Engineer: The site on the carrier domain of nonribosomal peptide synthetase easA, from Emericella nidulans, mixes greasy helix side chains with polar groups and loops. How can a nanobody cover the grease without stranding hydrogen-bonding groups away from water?

The target sequence is: TNNEVVEKDIREICAEVLRRPVGKIKLDKSFIAQGGDSLLAIKLMARCGEAGYTITINDMLQATSIRELCQSVKLAE

The starting nanobody is: QVQLVESGGGLVQAGGSLRLSCAASGSLSSNSLQGWYRQAPGKQRELVAVIFSGGNARYADSVEGRSTISSDNAKNTVYLQLSSLKPEDTAVYYCNAVDYDPSPGYDATEYWGQGTQVTVSS

The two are predicted to dock like this:
Amino acid sequence: TNNEVVEKDIREICAEVLRRPVGKIKLDKSFIAQGGDSLLAIKLMARCGEAGYTITINDMLQATSIRELCQSVKLAE
Amino acid sequence: QVQLVESGGGLVQAGGSLRLSCAASGSLSSNSLQGWYRQAPGKQRELVAVIFSGGNARYADSVEGRSTISSDNAKNTVYLQLSSLKPEDTAVYYCNAVDYDPSPGYDATEYWGQGTQVTVSS
Repeated sequence: TNNEVVEKDIREICAEVLRRPVGKIKLDKSFIAQGGDSLLAIKLMARCGEAGYTITINDMLQATSIRELCQSVKLAE
Repeated sequence: QVQLVESGGGLVQAGGSLRLSCAASGSLSSNSLQGWYRQAPGKQRELVAVIFSGGNARYADSVEGRSTISSDNAKNTVYLQLSSLKPEDTAVYYCNAVDYDPSPGYDATEYWGQGTQVTVSS
């Protein structure tokens, strides 16, 4: 489904930002819980934007998992 | 350019409270993310709490329920209230700010304070 495509893409970007293999990125955990910090959160937002996905830093802070974060993603206009 | 100056650290007995302050000299944009990190001897620096300029906050599990991060925009100051302190909270606490421009290439500038020592005695 659409959600599965978004989850795959965001998971891959998270892996790049955190410098981890994509298989190590858990969808049921937050970005912060998996080694993210303030600077990496900004980088994640920027990299997602380059891929056509809009994520705000507020969405990042409120999401309890990558799966939840993906539910808040907006496609670029 | 922005300088961050921490204050409020010190020696406190277990169960006590401290309020840490981080004053910024200069202006951070409306797209700033401020926070507190700590580093205990022999450990890696870890996130304690972060606040976005709109007031939303996130806390590390180790301090959730025992800490509050807040900001006073008129004073350019971010606070971290620590309560129910434990000896394992002993660390140098660092103020951090990330100020970013959402333009292509995402230009972010990171600022760190010098740190303030918090020591919790048993």

Analyst: Structures and outcomes here are computer predictions, not measurements. Numbering is sequential along each chain, not an antibody scheme. Mutated positions are the binder's, and the partners they touch are the target's.

Engineer: The start has no reliable pose, so no contacts to go on. What about N to L at position 56 and R to Q at position 58, in CDR2?

Analyst: That ranks higher and becomes the parent sequence. L56 lies against target N58, L61 and Q62. Binder Q58 touches I32 and L61 and hydrogen-bonds to S30 and the backbone of M60, L61 and A63. Both plausibly help anchor the loop.

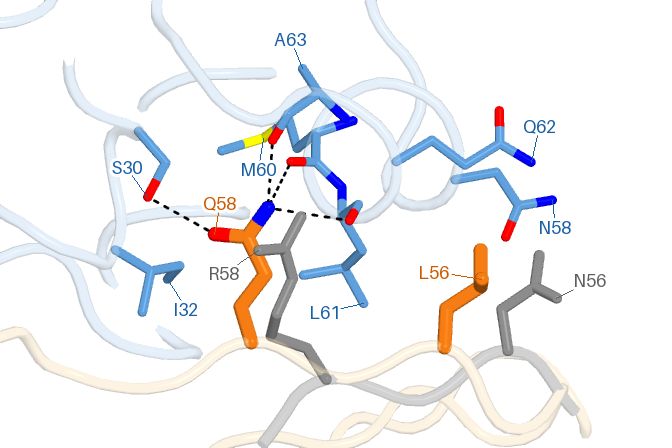
N to L at position 56 and R to Q at position 58, with old side chains gray, new ones orange, and target S30, I32, N58 and M60 to A63 blue. In every panel, a dashed line is a polar contact in that particular model; the description keeps to bonds found in a majority of the models.

Engineer: L33 in CDR1 meets target S38, I42 and I57, while V50 in CDR2 meets I32. Take L to P at position 33 and V to T at position 50.

Analyst: It ranks far lower, with no dependable pose. Proline's shorter reach or threonine's polarity may spoil hydrophobic packing.

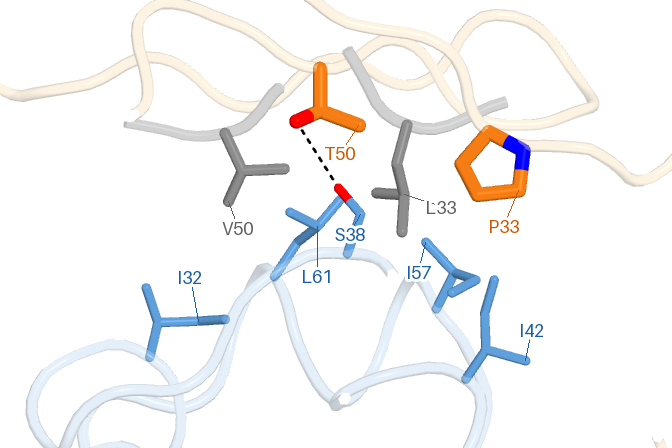
L to P at position 33 and V to T at position 50, near target I32, S38, I42 and I57.

Engineer: A to P at position 57, which grazes target L61, and Y to W at position 106, which covers M45 and A46 from CDR3?

Analyst: Far lower, and the placement becomes uncertain. Proline could distort CDR2, but the effects can't be separated.

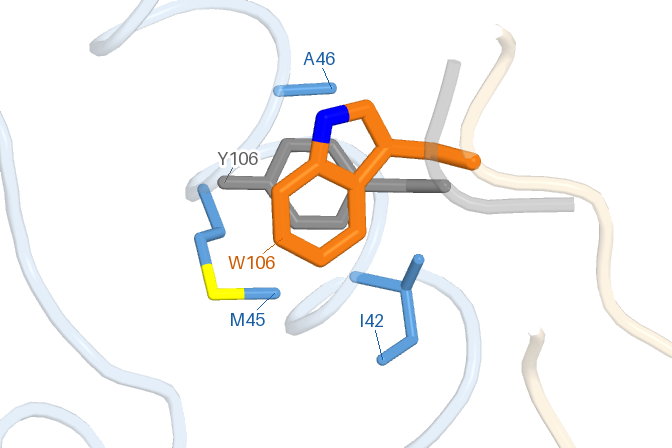
Y to W at position 106, beside target I42, M45 and A46.

Engineer: F52 in CDR2 rests on target I57, N58 and L61. How about F to H at position 52, with Y to E at position 106?

Analyst: The pair ranks far lower, without a settled pose. Glutamate's charge probably suits M45 and A46 poorly.

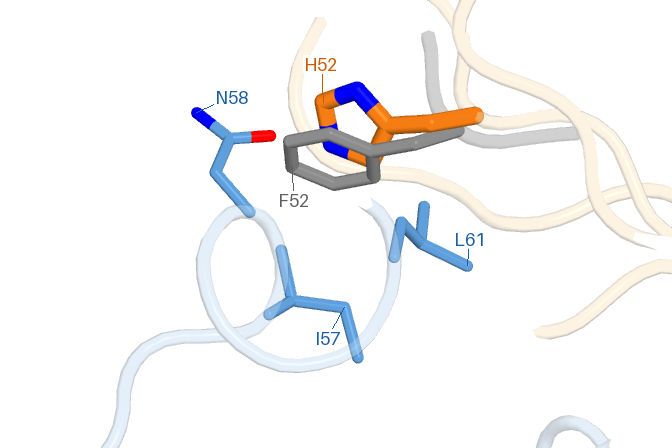
F to H at position 52, beside target I57, N58 and L61.

Engineer: G54 in CDR2 makes no lasting contact. What does G to N at position 54 do?

Analyst: It ranks higher and is carried forward. The amide hydrogen-bonds to target N58, the likely source of the gain.

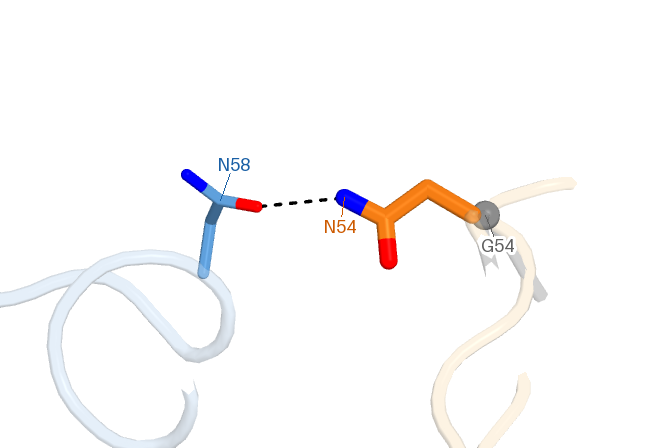
G to N at position 54, beside target N58.

Engineer: Consider V to S at position 50, L to D at position 56 and Y to L at position 59. The first two make the contacts described; Y59 skims target I32 and A33.

Analyst: This design ranks far lower and has no clear pose. Two hydrophobic contacts turn polar, which probably makes burial costly.

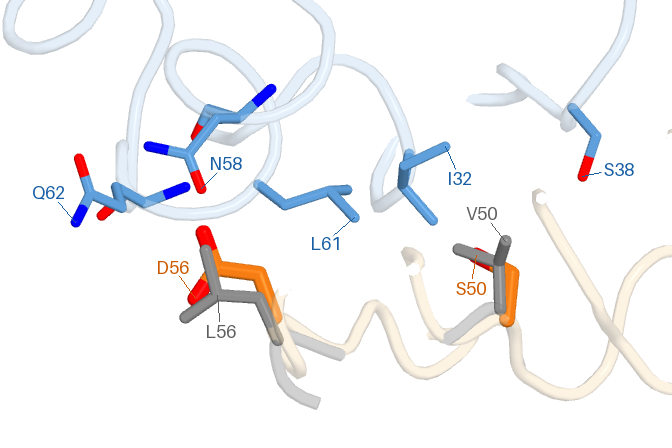
V to S at position 50 and L to D at position 56, overlaid on the earlier pose near target I32, N58, L61 and Q62.

Engineer: And L to I at position 33 alone, against target S38, I42 and I57?

Analyst: Even that ranks far lower, leaving no trustworthy pose. Isoleucine is as greasy but branches nearer the backbone, so shape seems decisive.

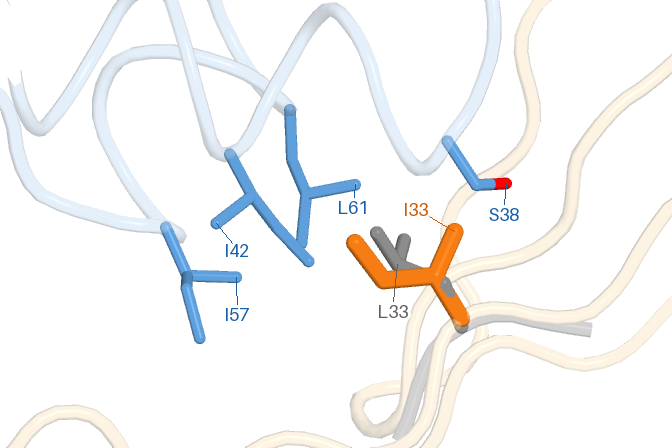
L to I at position 33, beside target S38, I42, I57 and L61.

Engineer: Take F to R at position 52, Q to R at position 58 and Y to R at position 106. F52 touches target I57 and L61, Q58 holds its hydrogen bonds, and Y106 covers I42, M45 and A46.

Analyst: The ranking falls far lower, with no convincing pose. Long cations likely fit poorly on this uncharged surface.

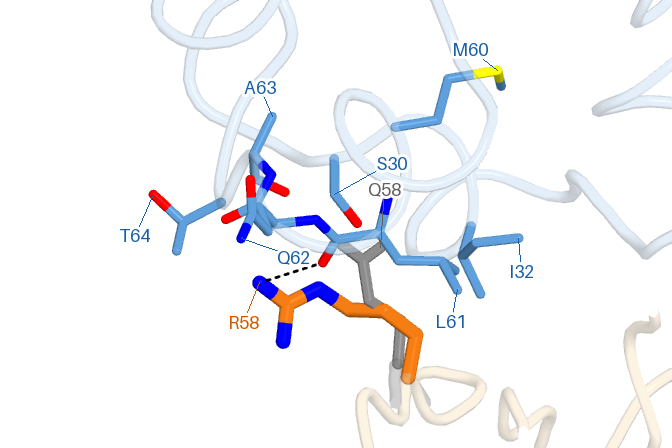
Q to R at position 58, near target S30, I32 and M60 to T64.

Engineer: What of L to N at position 56, which lies on target N58, L61 and Q62, and Q to V at position 58, the backbone-bonding position?

Analyst: Far lower, with the pose unresolved. Valine's side chain cannot hydrogen-bond, and asparagine offers less greasy surface; either could matter.

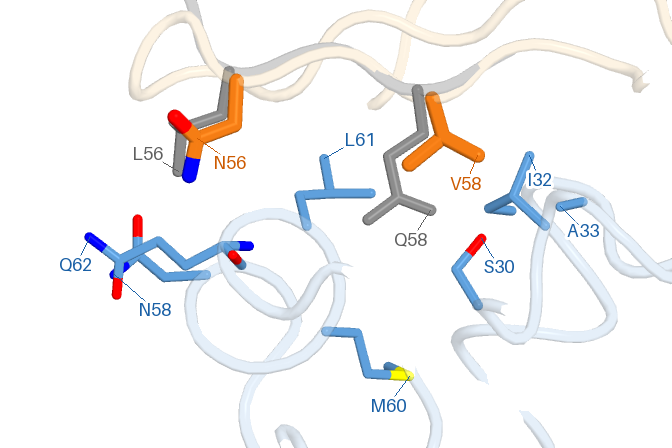
L to N at position 56 and Q to V at position 58, overlaid on the earlier pose near target S30, I32, N58 and L61.

Engineer: Y100 in CDR3 sits on target I42, M45 and I57. Suppose Y to P at position 100, plus L to E at position 56, beside L61.

Analyst: It ranks far lower, and no firm pose emerges. Losing the aromatic ring and placing charge against leucine both look costly.

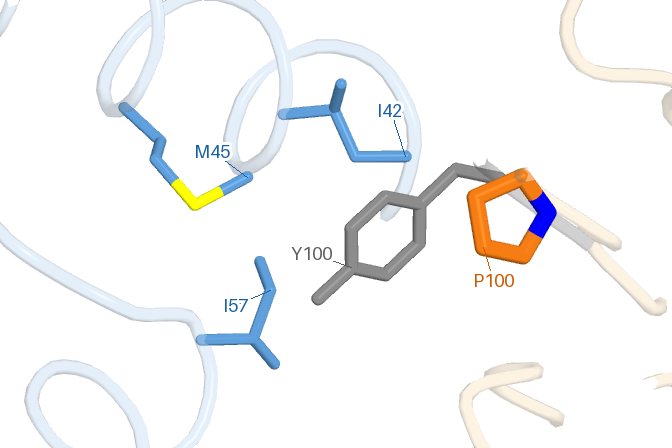
Y to P at position 100, overlaid on the earlier pose near target I42, M45 and I57.

Engineer: L33 and Y100 both touch target I42 and I57. How do L to P at position 33 and Y to L at position 100 fare?

Analyst: They rank far lower, and the nanobody sits differently. P33 touches only I42 and L100 meets K43, suggesting the old side chains helped set the orientation.

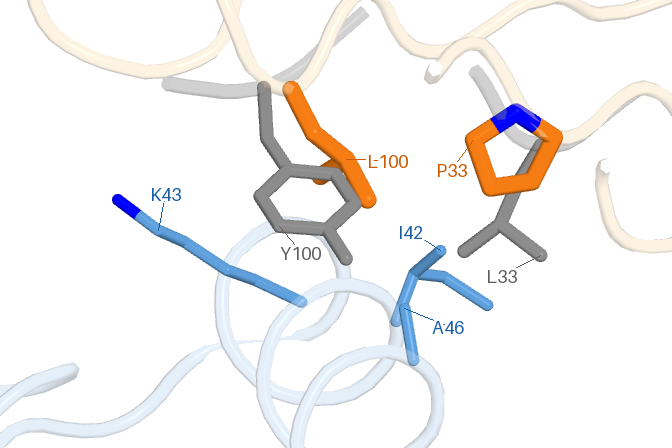
L to P at position 33 and Y to L at position 100, with the old binder overlaid on the new pose near target I42, K43 and A46.

Engineer: Now N to D at position 54, Y to W at position 100 and E to T at position 110. These contact target N58, the I42 patch and L39, respectively.

Analyst: The design ranks far lower, lacking a reliable pose. Tryptophan may crowd the patch, though no mutation is isolated.

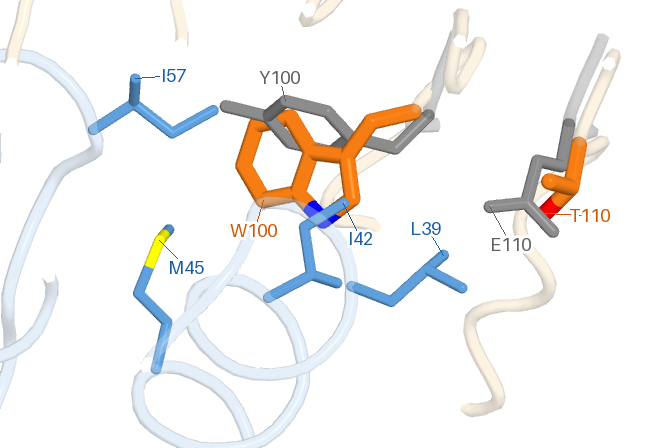
Y to W at position 100 and E to T at position 110, near target L39, I42, M45 and I57.

Engineer: What about F to N at position 52, on target I57 and L61, and S to T at position 103, a CDR3 residue without steady contact?

Analyst: This ranks higher and becomes the parent sequence. N52 keeps L61 and hydrogen-bonds to target N58, while binder Y106 loses I42. T103 stays out of contact, so the new bond is the likelier, unproven, cause.

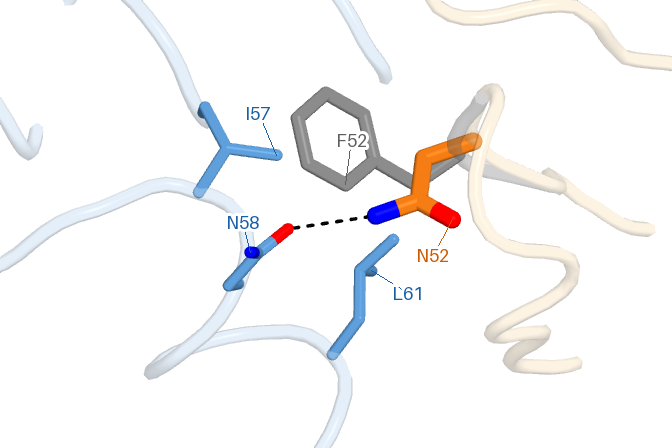
F to N at position 52, beside target I57, N58 and L61.

Engineer: Take N to P at position 52, L to F at position 56 and Y to W at position 106. The first two share target N58 and L61; Y106 covers M45 and A46.

Analyst: It ranks far lower. W106 adds I42, and binder Y37 and N54 gain hydrogen bonds, but P52 loses its own and F56 keeps only Q62. Binder L47, V50 and Q58 also shed contacts, suggesting a poorer fit around CDR2.

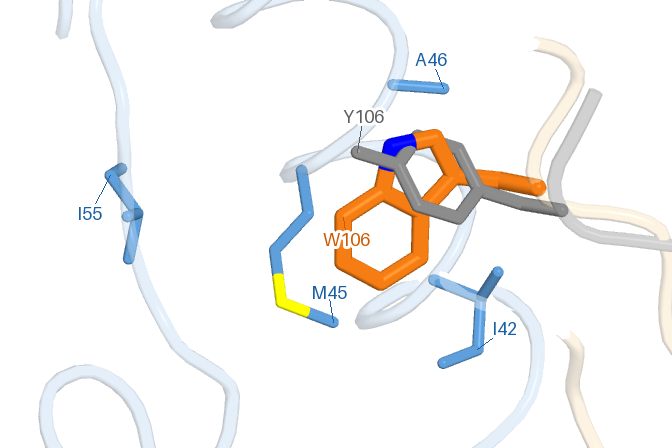
Y to W at position 106, near target I42, M45, A46 and I55.

Engineer: And S to Y at position 32, without steady contact in CDR1, with N to A at position 52 and L to G at position 56, both on target N58 and L61?

Analyst: Lower. Y32 finds no partner, A52 packs without hydrogen-bonding, and G56 merely brushes L61 and Q62. Binder Y37 and L47 gain contacts while Q58 and V98 lose some. The thinner CDR2 grip probably dominates.

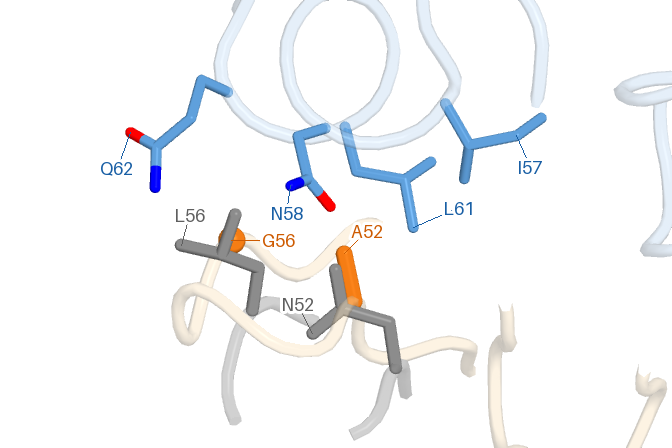
N to A at position 52 and L to G at position 56, near target I57, N58, L61 and Q62.

Engineer: V50 and, faintly, Y59 touch target I32; Y106 covers M45 and A46. How about V to D at position 50, Y to I at position 59 and Y to S at position 106?

Analyst: That ranks far lower, its pose uncertain. Burying aspartate and uncovering M45 are plausible costs.

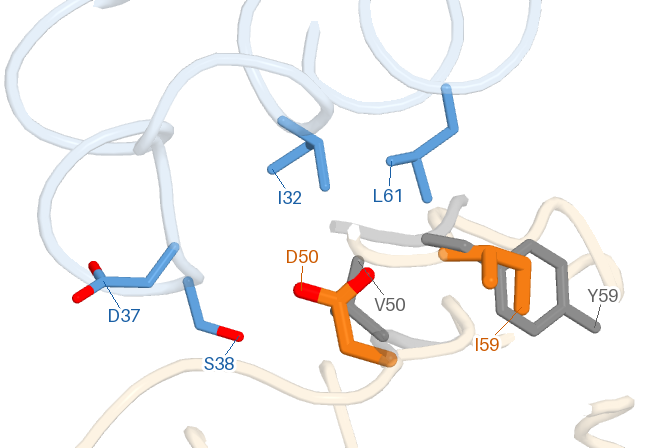
V to D at position 50 and Y to I at position 59, overlaid on the earlier pose near target I32, D37, S38 and L61.

Engineer: Y to P at position 59, skimming target I32 and A33, and A to V at position 108, in CDR3, grazing L39 and I42?

Analyst: The pair ranks lower. P59 still skims both residues and V108 presses on I42, but binder E110 loses L39. The added bulk may nudge CDR3.

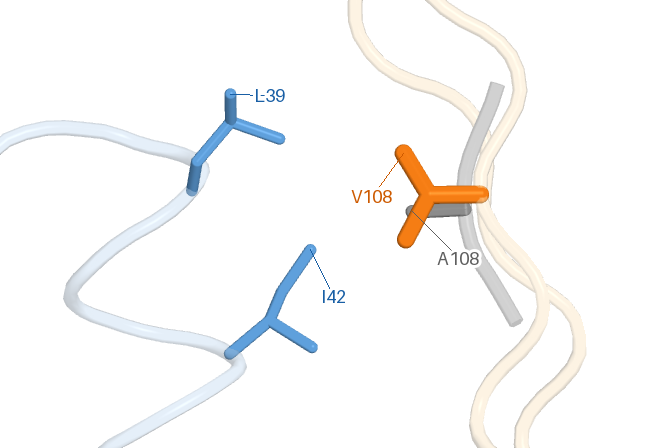
A to V at position 108, beside target L39 and I42.

Engineer: Consider L to V at position 33, L to P at position 56 and Y to L at position 106. These cover target S38 and I57; N58, L61 and Q62; and M45 and A46.

Analyst: It ranks far lower, with no credible pose. All three are nonpolar, pointing again to shape.

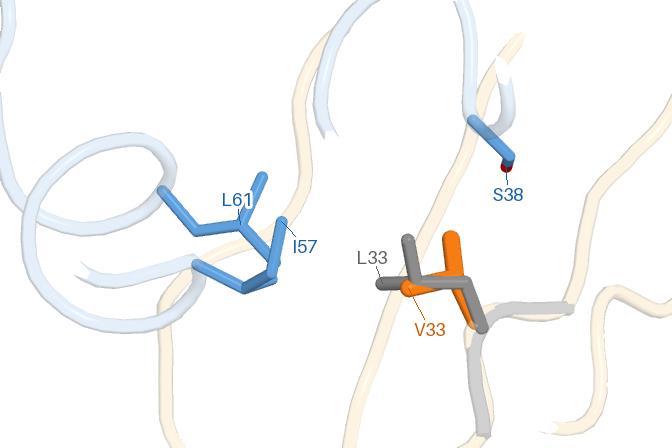
L to V at position 33, overlaid on the earlier pose near target S38, I57 and L61.

Engineer: What about A to W at position 57, Y to P at position 59 and D to L at position 99? A57 grazes target L61, Y59 skims I32 and A33, and D99 in CDR3 lacks steady contact.

Analyst: This ranks higher and is kept. W57 and P59 only brush L61 and I32, and L99 has no partner, so their contacts don't explain it. Framework Y37 gains hydrogen bonds to target S38, but those also appear in lower-ranked designs.

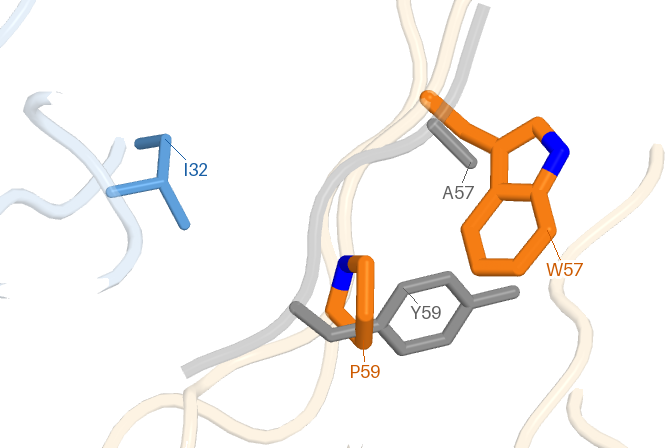
A to W at position 57 and Y to P at position 59, near target I32.

Engineer: Which design is best overall?

Analyst: That one, ranking far higher than the start, with a confident predicted interface: QVQLVESGGGLVQAGGSLRLSCAASGSLSSNSLQGWYRQAPGKQRELVAVINSNGLWQPADSVEGRSTISSDNAKNTVYLQLSSLKPEDTAVYYCNAVLYDPTPGYDATEYWGQGTQVTVSS

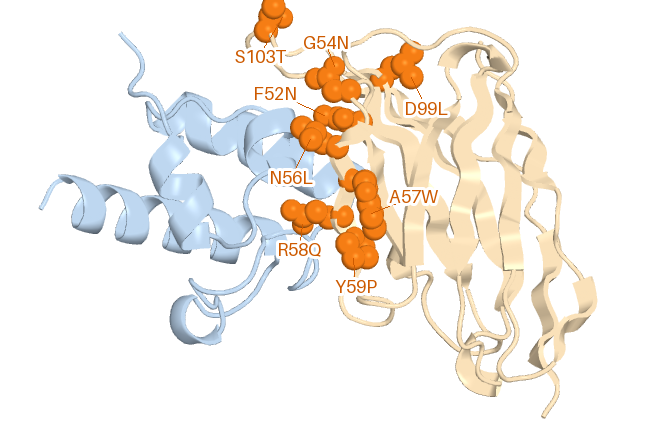
The final complex, target pale blue and binder pale orange, with side chains that differ from the start as orange spheres.

Engineer: So what does this target want?

Analyst: The predictions favor shape-matched hydrophobic cover: binder L33 and Y100 on target I42 and I57, Y106 on M45 and A46, V50 on I32, and L56 on L61. They favor neutral amides alongside, with binder N52 and N54 bonding to target N58, and binder Q58 to S30 and the backbone around L61. Binder Y37, L47, V98 and E110 surround target D37, S38 and L39, while binder D61 forms a salt bridge with K29.

They disfavor charge or proline at the hydrophobic positions and losing those amides, though that evidence comes from combined mutations. The clearest thing to avoid is reshaping binder L33, where even isoleucine ranks far lower.